Student: An asparagine sits in a loop among the leucines of this site. The target is a HEPN domain-containing protein from Synechococcales: MQGQGFHAQACYLAAQAAEKALKALVVATGVTPPHSHSLERLMELLDRQGLNVEPLRELRLKALTRMSSQTRYPQGDEAPADLFDAHDSEPALETATSVVGLATALLAG

The starting nanobody is: QVQLVESGGGLVQAGGTLKLSCAASGSSITFNARAWYRQAPGKQRELVASILGRSGTNYADSVKGRFTISKDNAENTLYLRMNSLKPEDTAVYYCKADSLEGPRVNDYWGQGTQVTVSS

Modelled complex:
């Protein structure tokens, strides 16, 4: 029952939330985060800082990273609302919720 | 099951030094974050010092420059070296460890060790 533009915006916001969460963890390990939008690269940096990142490896971070680009940049002559539906936005929100939750819990401790 | 056991507390005069230890036992689990908390009578428990990952340390303002958090090379034992102790440092000190296990962070707490600083 979502509007057509809702799914694209949800994918974008999910990607941004996950990115910010992982960058907050990188800062907490004492390292300046890169200007990367790649969630997988941020995860690998956290691994180098000594975090157990295996639960993050099980998430679809690469797919979520691509959604940040695809929702912001033209994909031919189609508007972003026409490129995304609930089959995109539901997994994106689930992945982002997992990343944000894990980051928040580690930062609170 | 992971168990955390603190030791090294006791009675010390102001200006003194103590070193707290927190030994972790149980299966081979990697902790993403380790911390010391303290709770004084009538007060809320507060963070004293933490380590995230290999070396991301953080300290409460009230202990900066006086306390040092560290861990051993095998990462089995967490330490808190407390220098220049003050009566206001009197509290029960708790060890905490967090691990990322599947979709959640699990936390583990020790039973606490009393530190009493006399004037």
């Amino acid at each position: 029952m979502q509007g057509q533009g809702f799914h694209a915006q949800a994918c974008y916001l999910a990607a941004q939330a996950a990115e910010k969460a992982l960058k907050a963890l990188v800062v907490a390990t004492g390292v300046t985060p890169p200007h990367s939008h790649s969630l997988e690269r941020l995860m690998e940096l956290l691994d180098r800082q000594g975090l157990n990142v295996e639960p993050l490896r099980e998430l679809r971070l690469k797919a979520l990273t691509r959604m940040s680009s695809q929702t912001r940049y033209p994909q031919g002559d189609e508007a972003p609302a026409d490129l995304f539906d609930a089959h995109d936005s539901e997994p994106a929100l689930e992945t982002a919720t997992s990343v944000v939750g894990l980051a928040t819990a580690l930062l609170a401790g | 099951q992971v168990q955390l056991v603190e030791s090294g507390g006791g009675l010390v005069q102001a200006g003194g030094t103590l070193k707290l230890s927190c030994a972790a036992s149980g299966s081979s689990i990697t902790f993403n974050a380790r911390a010391w908390y303290r709770q004084a009578p009538g007060k809320q428990r507060e963070l004293v010092a933490s380590i995230l990952g290999r070396s991301g340390t953080n300290y409460a303002d009230s202990v900066k420059g006086r306390f040092t958090i560290s861990k051993d090379n095998a990462e089995n034992t967490l330490y808190l070296r407390m220098n220049s102790l003050k009566p206001e440092d009197t509290a029960v000190y708790y060890c905490k460890a967090d691990s990322l296990e599947g979709p959640r962070v699990n936390d583990y707490w020790g039973q606490g060790t009393q530190v009493t600083v006399s004037s």

Tutor: Every structure and binding effect here is computed, not measured. Numbering runs sequentially along each chain, without an antibody scheme. That asparagine is the target's N52, whose backbone hydrogen-bonds with the binder's N32 in CDR1.

Student: Give a verdict on the first step, the binder's D to L at position 98 and V to F at 105.

Tutor: Much looser, by prediction. In CDR3, D98 only grazes the target, while V105 rests against the target's L102, A105 and L106. The variant has no reliable pose; perhaps phenylalanine is too bulky there.

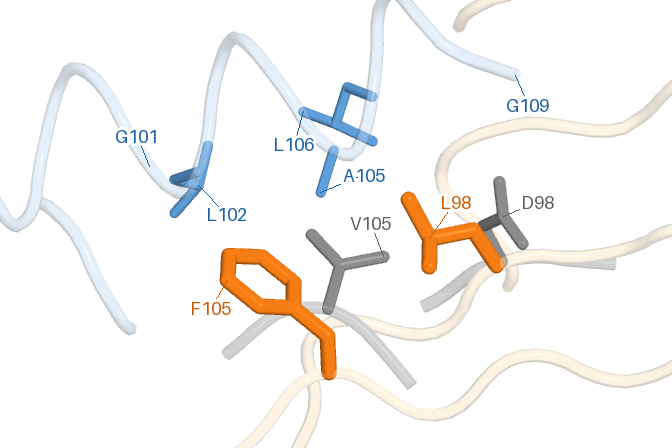
D98L and V105F near target L102, A105, L106 and G109, with old side chains gray, new ones orange and the target blue. Throughout, dashed lines are the polar contacts of just the one model drawn; the discussion ignores those that don't recur across predictions.

Student: Does R to Q at 54, with L to Q at 100, bind more tightly or more loosely?

Tutor: Far more loosely, the prediction says, with no dependable pose. R54 in CDR2 hydrogen-bonds to the backbone of target R48 and Q49, and L100 in CDR3 covers target P55 and L102. Polar glutamine may suit that greasy patch poorly.

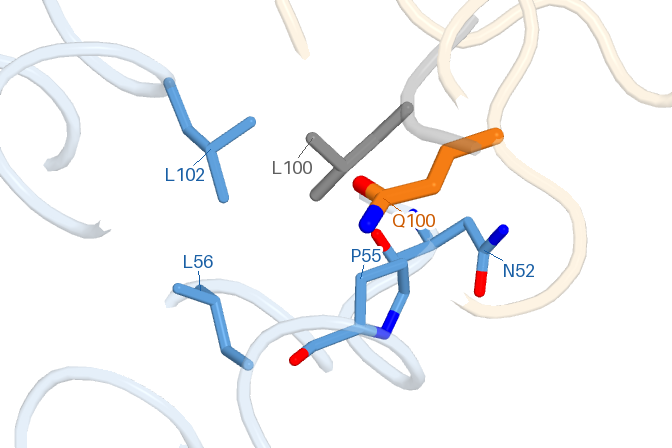
L100Q, overlaid on the incumbent's pose, near target P55 and L102.

Student: What do G to F at 56 and L to I at 100 do to the complex?

Tutor: They are predicted to weaken it greatly, leaving the pose uncertain. G56 in CDR2 skims target A28 and T29, perhaps without room for a ring. Isoleucine stays greasy but branches earlier than leucine, so either could matter.

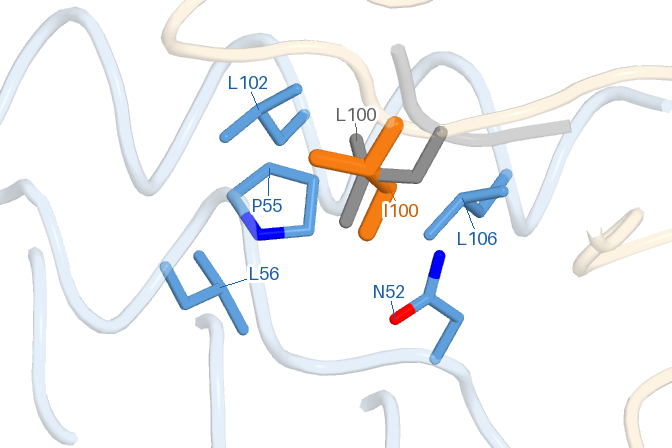
L100I near target P55, L56 and L102.

Student: Would I regret ordering A to F at 35 with S to G at 55?

Tutor: Probably; predicted binding gets much worse. A35 only brushes target G109, and S55 target T29. With no trustworthy new pose, those faint contacts don't explain the loss.

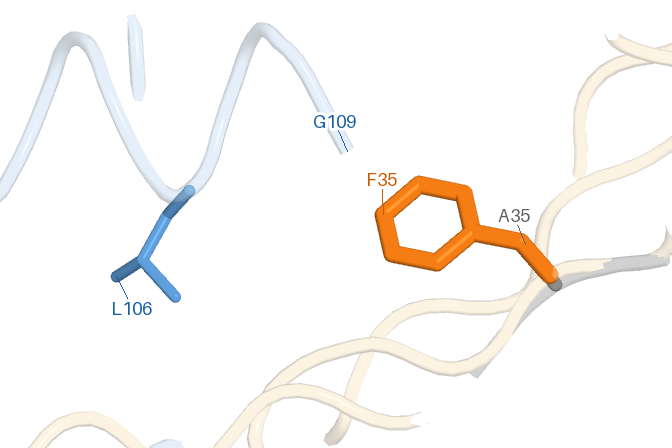
A35F, overlaid on the incumbent's pose, near target L106 and G109.

Student: How does G to F at 56, now with K to Q at 96, stack up?

Tutor: Far behind in the prediction, with no settled pose. K96 in CDR3 lies near G109, the target's last residue, and glutamine removes its charge. Phenylalanine at 56 now features in two losses, though never alone.

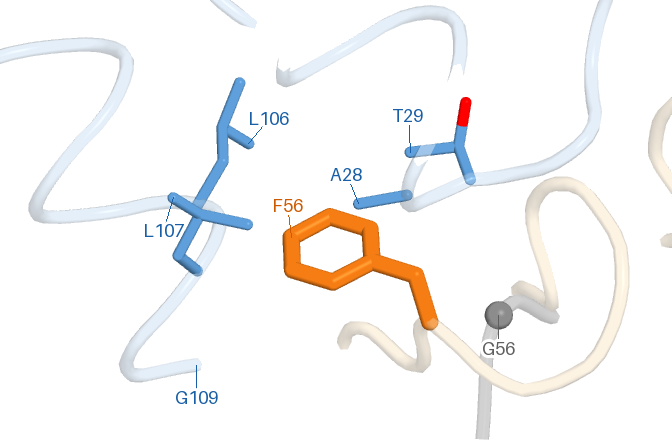
G56F near target A28 and T29.

Student: Your verdict on L to H at 100 and P to R at 103?

Tutor: Looser, as modelled, though less drastically, and the pose is unclear. L100 covers target P55 and L102, and P103 in CDR3 grazes L102. Both replacements bring polar groups to a nonpolar surface, a plausible cost.

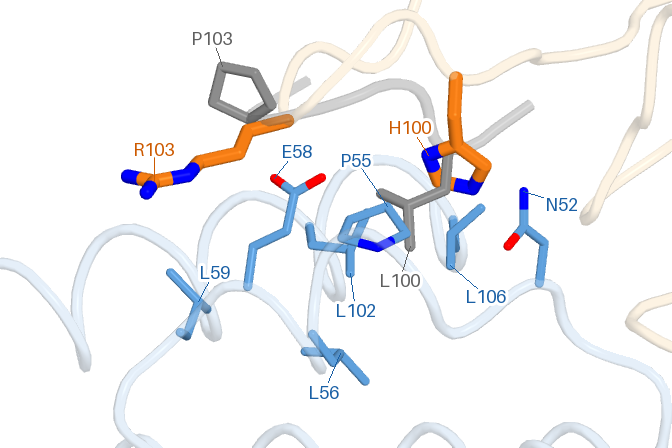
L100H and P103R near target P55, L59 and L102.

Student: Is L to M at 52, with P to F at 103, tighter or looser?

Tutor: Tighter, by prediction, so it becomes the incumbent. The binder's L52 in CDR2 touches target A28, T29 and L51; flexible methionine keeps those and adds L25 and L106. Where proline hardly reaches L102, F103 spreads over target P55, L59, S98 and L102. The binder's S55 and G56 gain hydrogen bonds to T29's backbone, and L100 reaches target N52, though V105 leaves L102. Fuller hydrophobic coverage probably helps, but the credit belongs to the pair.

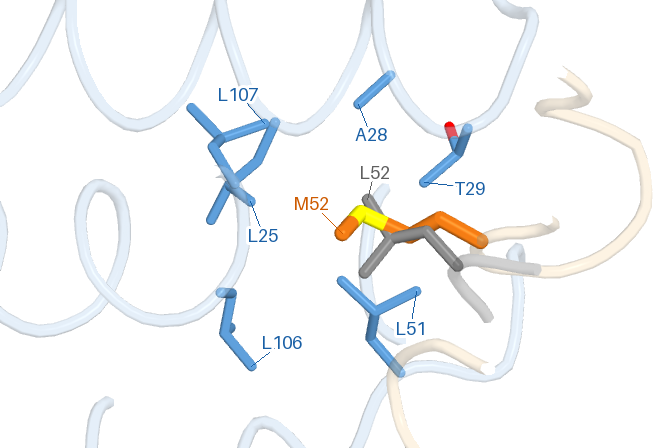
L52M near target L25, A28, T29, L51 and L106.

Student: What do G to P at 56 and F to A at 103 do?

Tutor: They weaken the modelled complex sharply, and no convincing pose remains. Proline has no backbone NH and restricts the loop, which could disrupt G56's bond with target T29. Alanine cannot span the patch F103 covers.

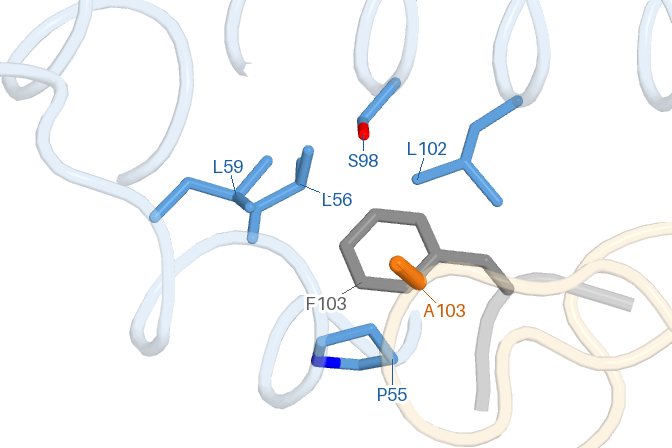
F103A near target P55, L59, S98 and L102.

Student: Would I regret G to Y at 53 with F to L at 103?

Tutor: Probably; expected binding falls steeply, with no reliable pose. G53 in CDR2 sits near target T29, Q49 and L51, where tyrosine may not fit. Leucine stays hydrophobic but lacks F103's broad face.

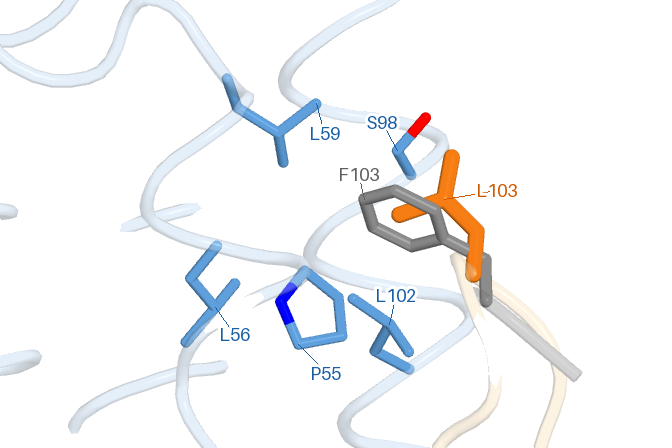
F103L near target P55, L59, S98 and L102.

Student: How do M to S at 52 and F to M at 103 compare with the incumbent?

Tutor: Far behind, computationally, and without a credible pose. Small, polar serine probably cannot replace M52 among the target's leucines, and methionine at 103 gives up the ring lying on target P55 and L102.

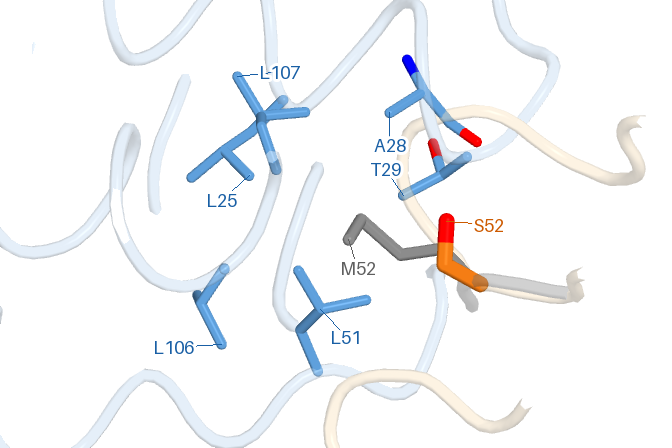
M52S, overlaid on the incumbent's pose, near target L25, L51 and L106.

Student: A verdict on N to E at 32 and G to D at 56?

Tutor: Much looser, as predicted, with the pose unresolved. N32 nestles against target L51, N52 and L106, and G56 bonds to T29. Carboxylates could be costly to bury in either place.

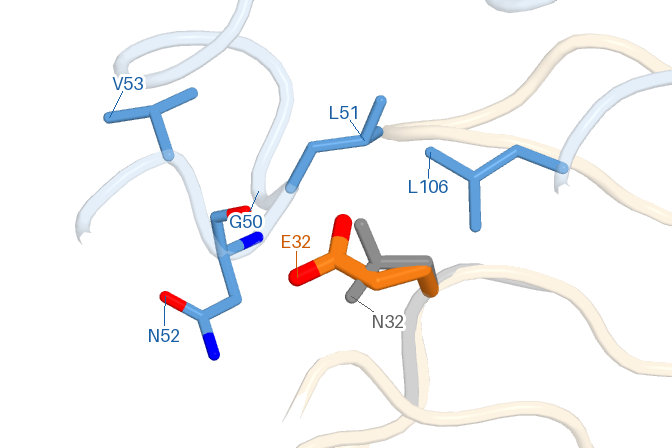
N32E, overlaid on the incumbent's pose, near target L51, N52 and L106.

Student: Tighter or looser with T to D at 30 and G to L at 53?

Tutor: Far looser in the model, which finds no firm pose. T30 in CDR1 skims target G50 and N52, and G53 skims T29, Q49 and L51. These light contacts explain little, though leucine might crowd CDR2.

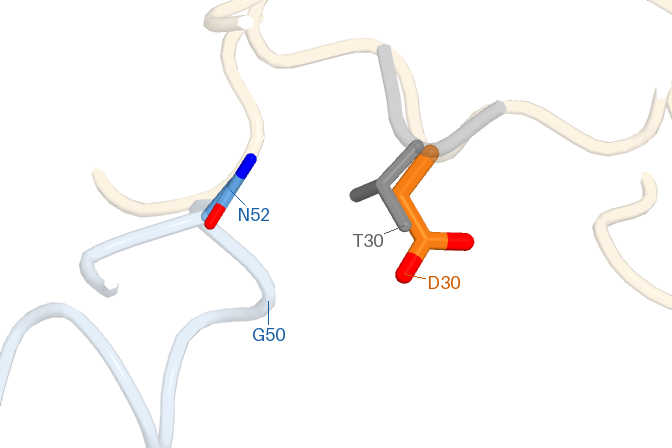
T30D, overlaid on the incumbent's pose, near target G50 and N52.

Student: What do M to L at 52 and G to Q at 53 do?

Tutor: They greatly weaken predicted binding and leave the pose in doubt. Reverting may forfeit M52's reach to target L25 and L106. Yet leucine permits a pose in the starting design, so suspicion leans toward replacing G53.

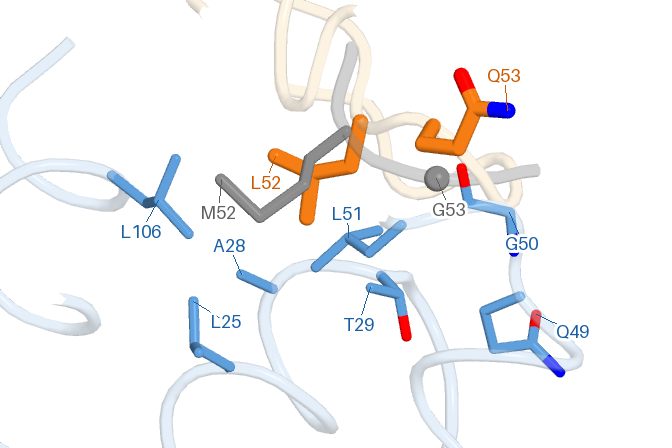
M52L and G53Q, overlaid on the incumbent's pose, near target T29, Q49 and L51.

Student: Would I regret R to K at 34 with D to K at 98?

Tutor: No, predicted binding improves greatly, and this is the new incumbent. Position 34 in CDR1 makes no lasting target contact before or after. D98 only grazes target L106 and G109, whereas K98 lies along L106 and hydrogen-bonds to the backbone of target A105 and A108. A helix ends there, exposing carbonyl oxygens that should favor a positive donor over an acid. That points to K98, although neither mutation appears alone.

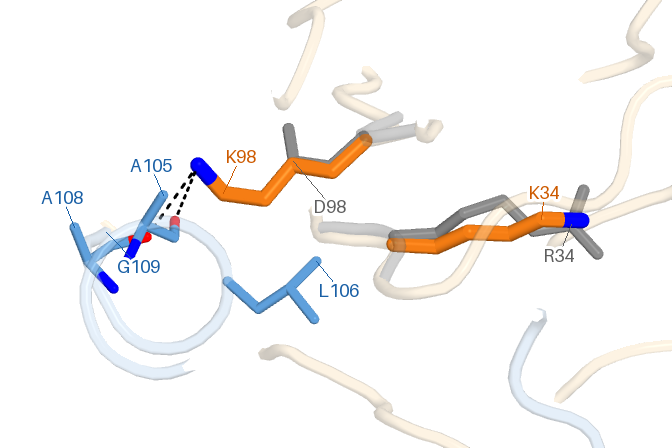
D98K and R34K, with target A105, L106, A108 and G109.

Student: How do G to R at 56 and K to R at 96 stack up?

Tutor: Far behind, by prediction. R96 keeps the lysine's hydrogen bond to target G109. R56 leans on target T29 and G30 but loses glycine's backbone bond. The binder's S55 also loses T29, M52 loses L106 and L100 loses N52, although V105 regains L102. This suggests that a side chain at 56 displaces CDR2.

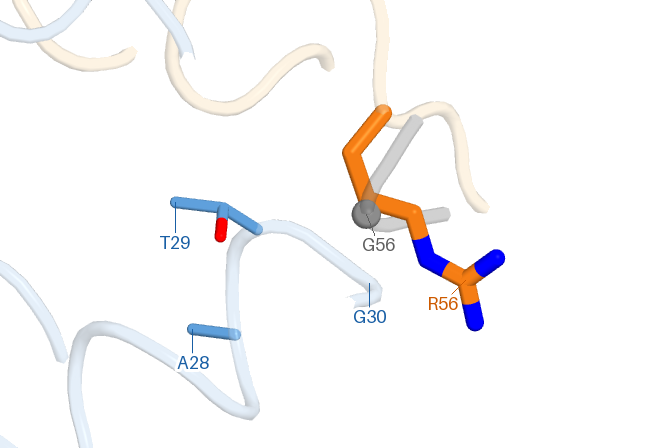
G56R near target A28, T29 and G30.

Student: Your verdict on N to Y at 32 and F to Y at 103?

Tutor: Much looser, as computed. Y32 keeps the asparagine's contacts and adds a hydrogen bond to target N52. Y103 bonds to the backbone of target P55 and still touches it, but leaves L59, S98 and L102. The binder's T30 and L100 lose N52, and L100 also loses L106. The extra bonds apparently cannot repay the lost packing.

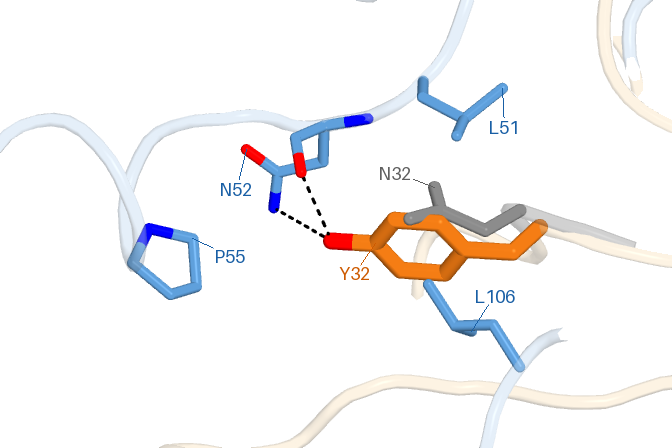
N32Y near target L51, N52 and L106.

Student: Tighter or looser with G to H at 53 and L to F at 100?

Tutor: Far looser, the prediction says, with no dependable pose. L100 fits among target N52, P55, L102 and L106, where a ring may be too large. Histidine likewise adds bulk where G53 skirts target T29, Q49 and L51.

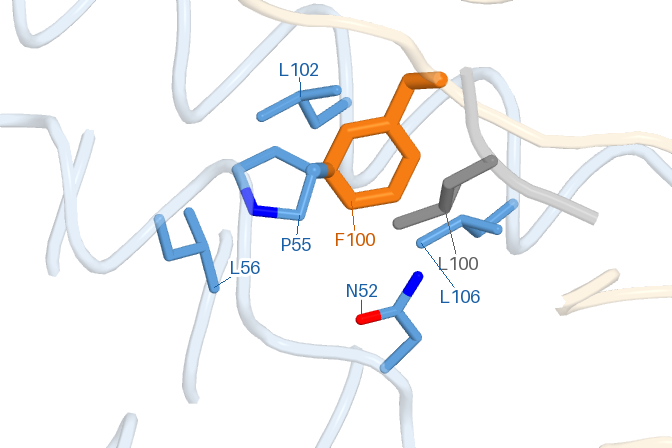
L100F near target N52, P55, L102 and L106.

Student: Which design is best overall?

Tutor: The one carrying R34K, L52M, D98K and P103F. It is predicted to bind far better than the start, with moderate confidence in its interface: QVQLVESGGGLVQAGGTLKLSCAASGSSITFNAKAWYRQAPGKQRELVASIMGRSGTNYADSVKGRFTISKDNAENTLYLRMNSLKPEDTAVYYCKAKSLEGFRVNDYWGQGTQVTVSS

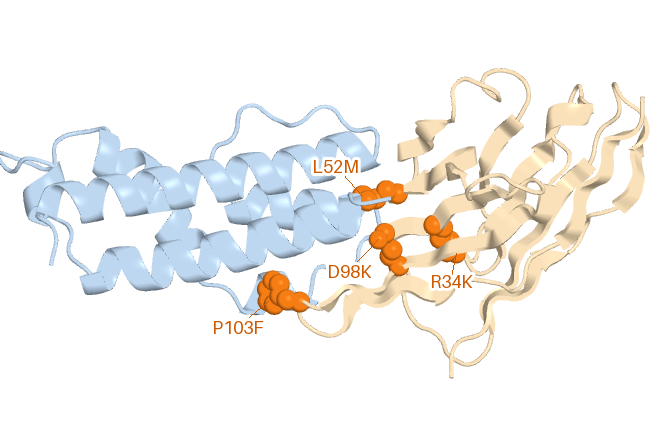
The final complex, target pale blue and binder pale orange, with mutated side chains as orange spheres.

Student: So what does this target want?

Tutor: The predictions favor hydrophobic coverage ringed by hydrogen bonds to its backbone. For coverage, that means flexible methionine at binder position 52, leucine at 100, phenylalanine at 103 and a compact valine at 105. For bonds, the binder's N32 meets target N52, R54 meets R48 and Q49, and S55 and G56 meet T29. K98, K96 and the framework's Y37 hold the end of the target's last helix.

They disfavor replacing the glycines at 53 and 56, putting polar groups on the greasy patch, and trading packing for extra hydrogen bonds. Since every step changes two residues, each single-position preference remains an inference.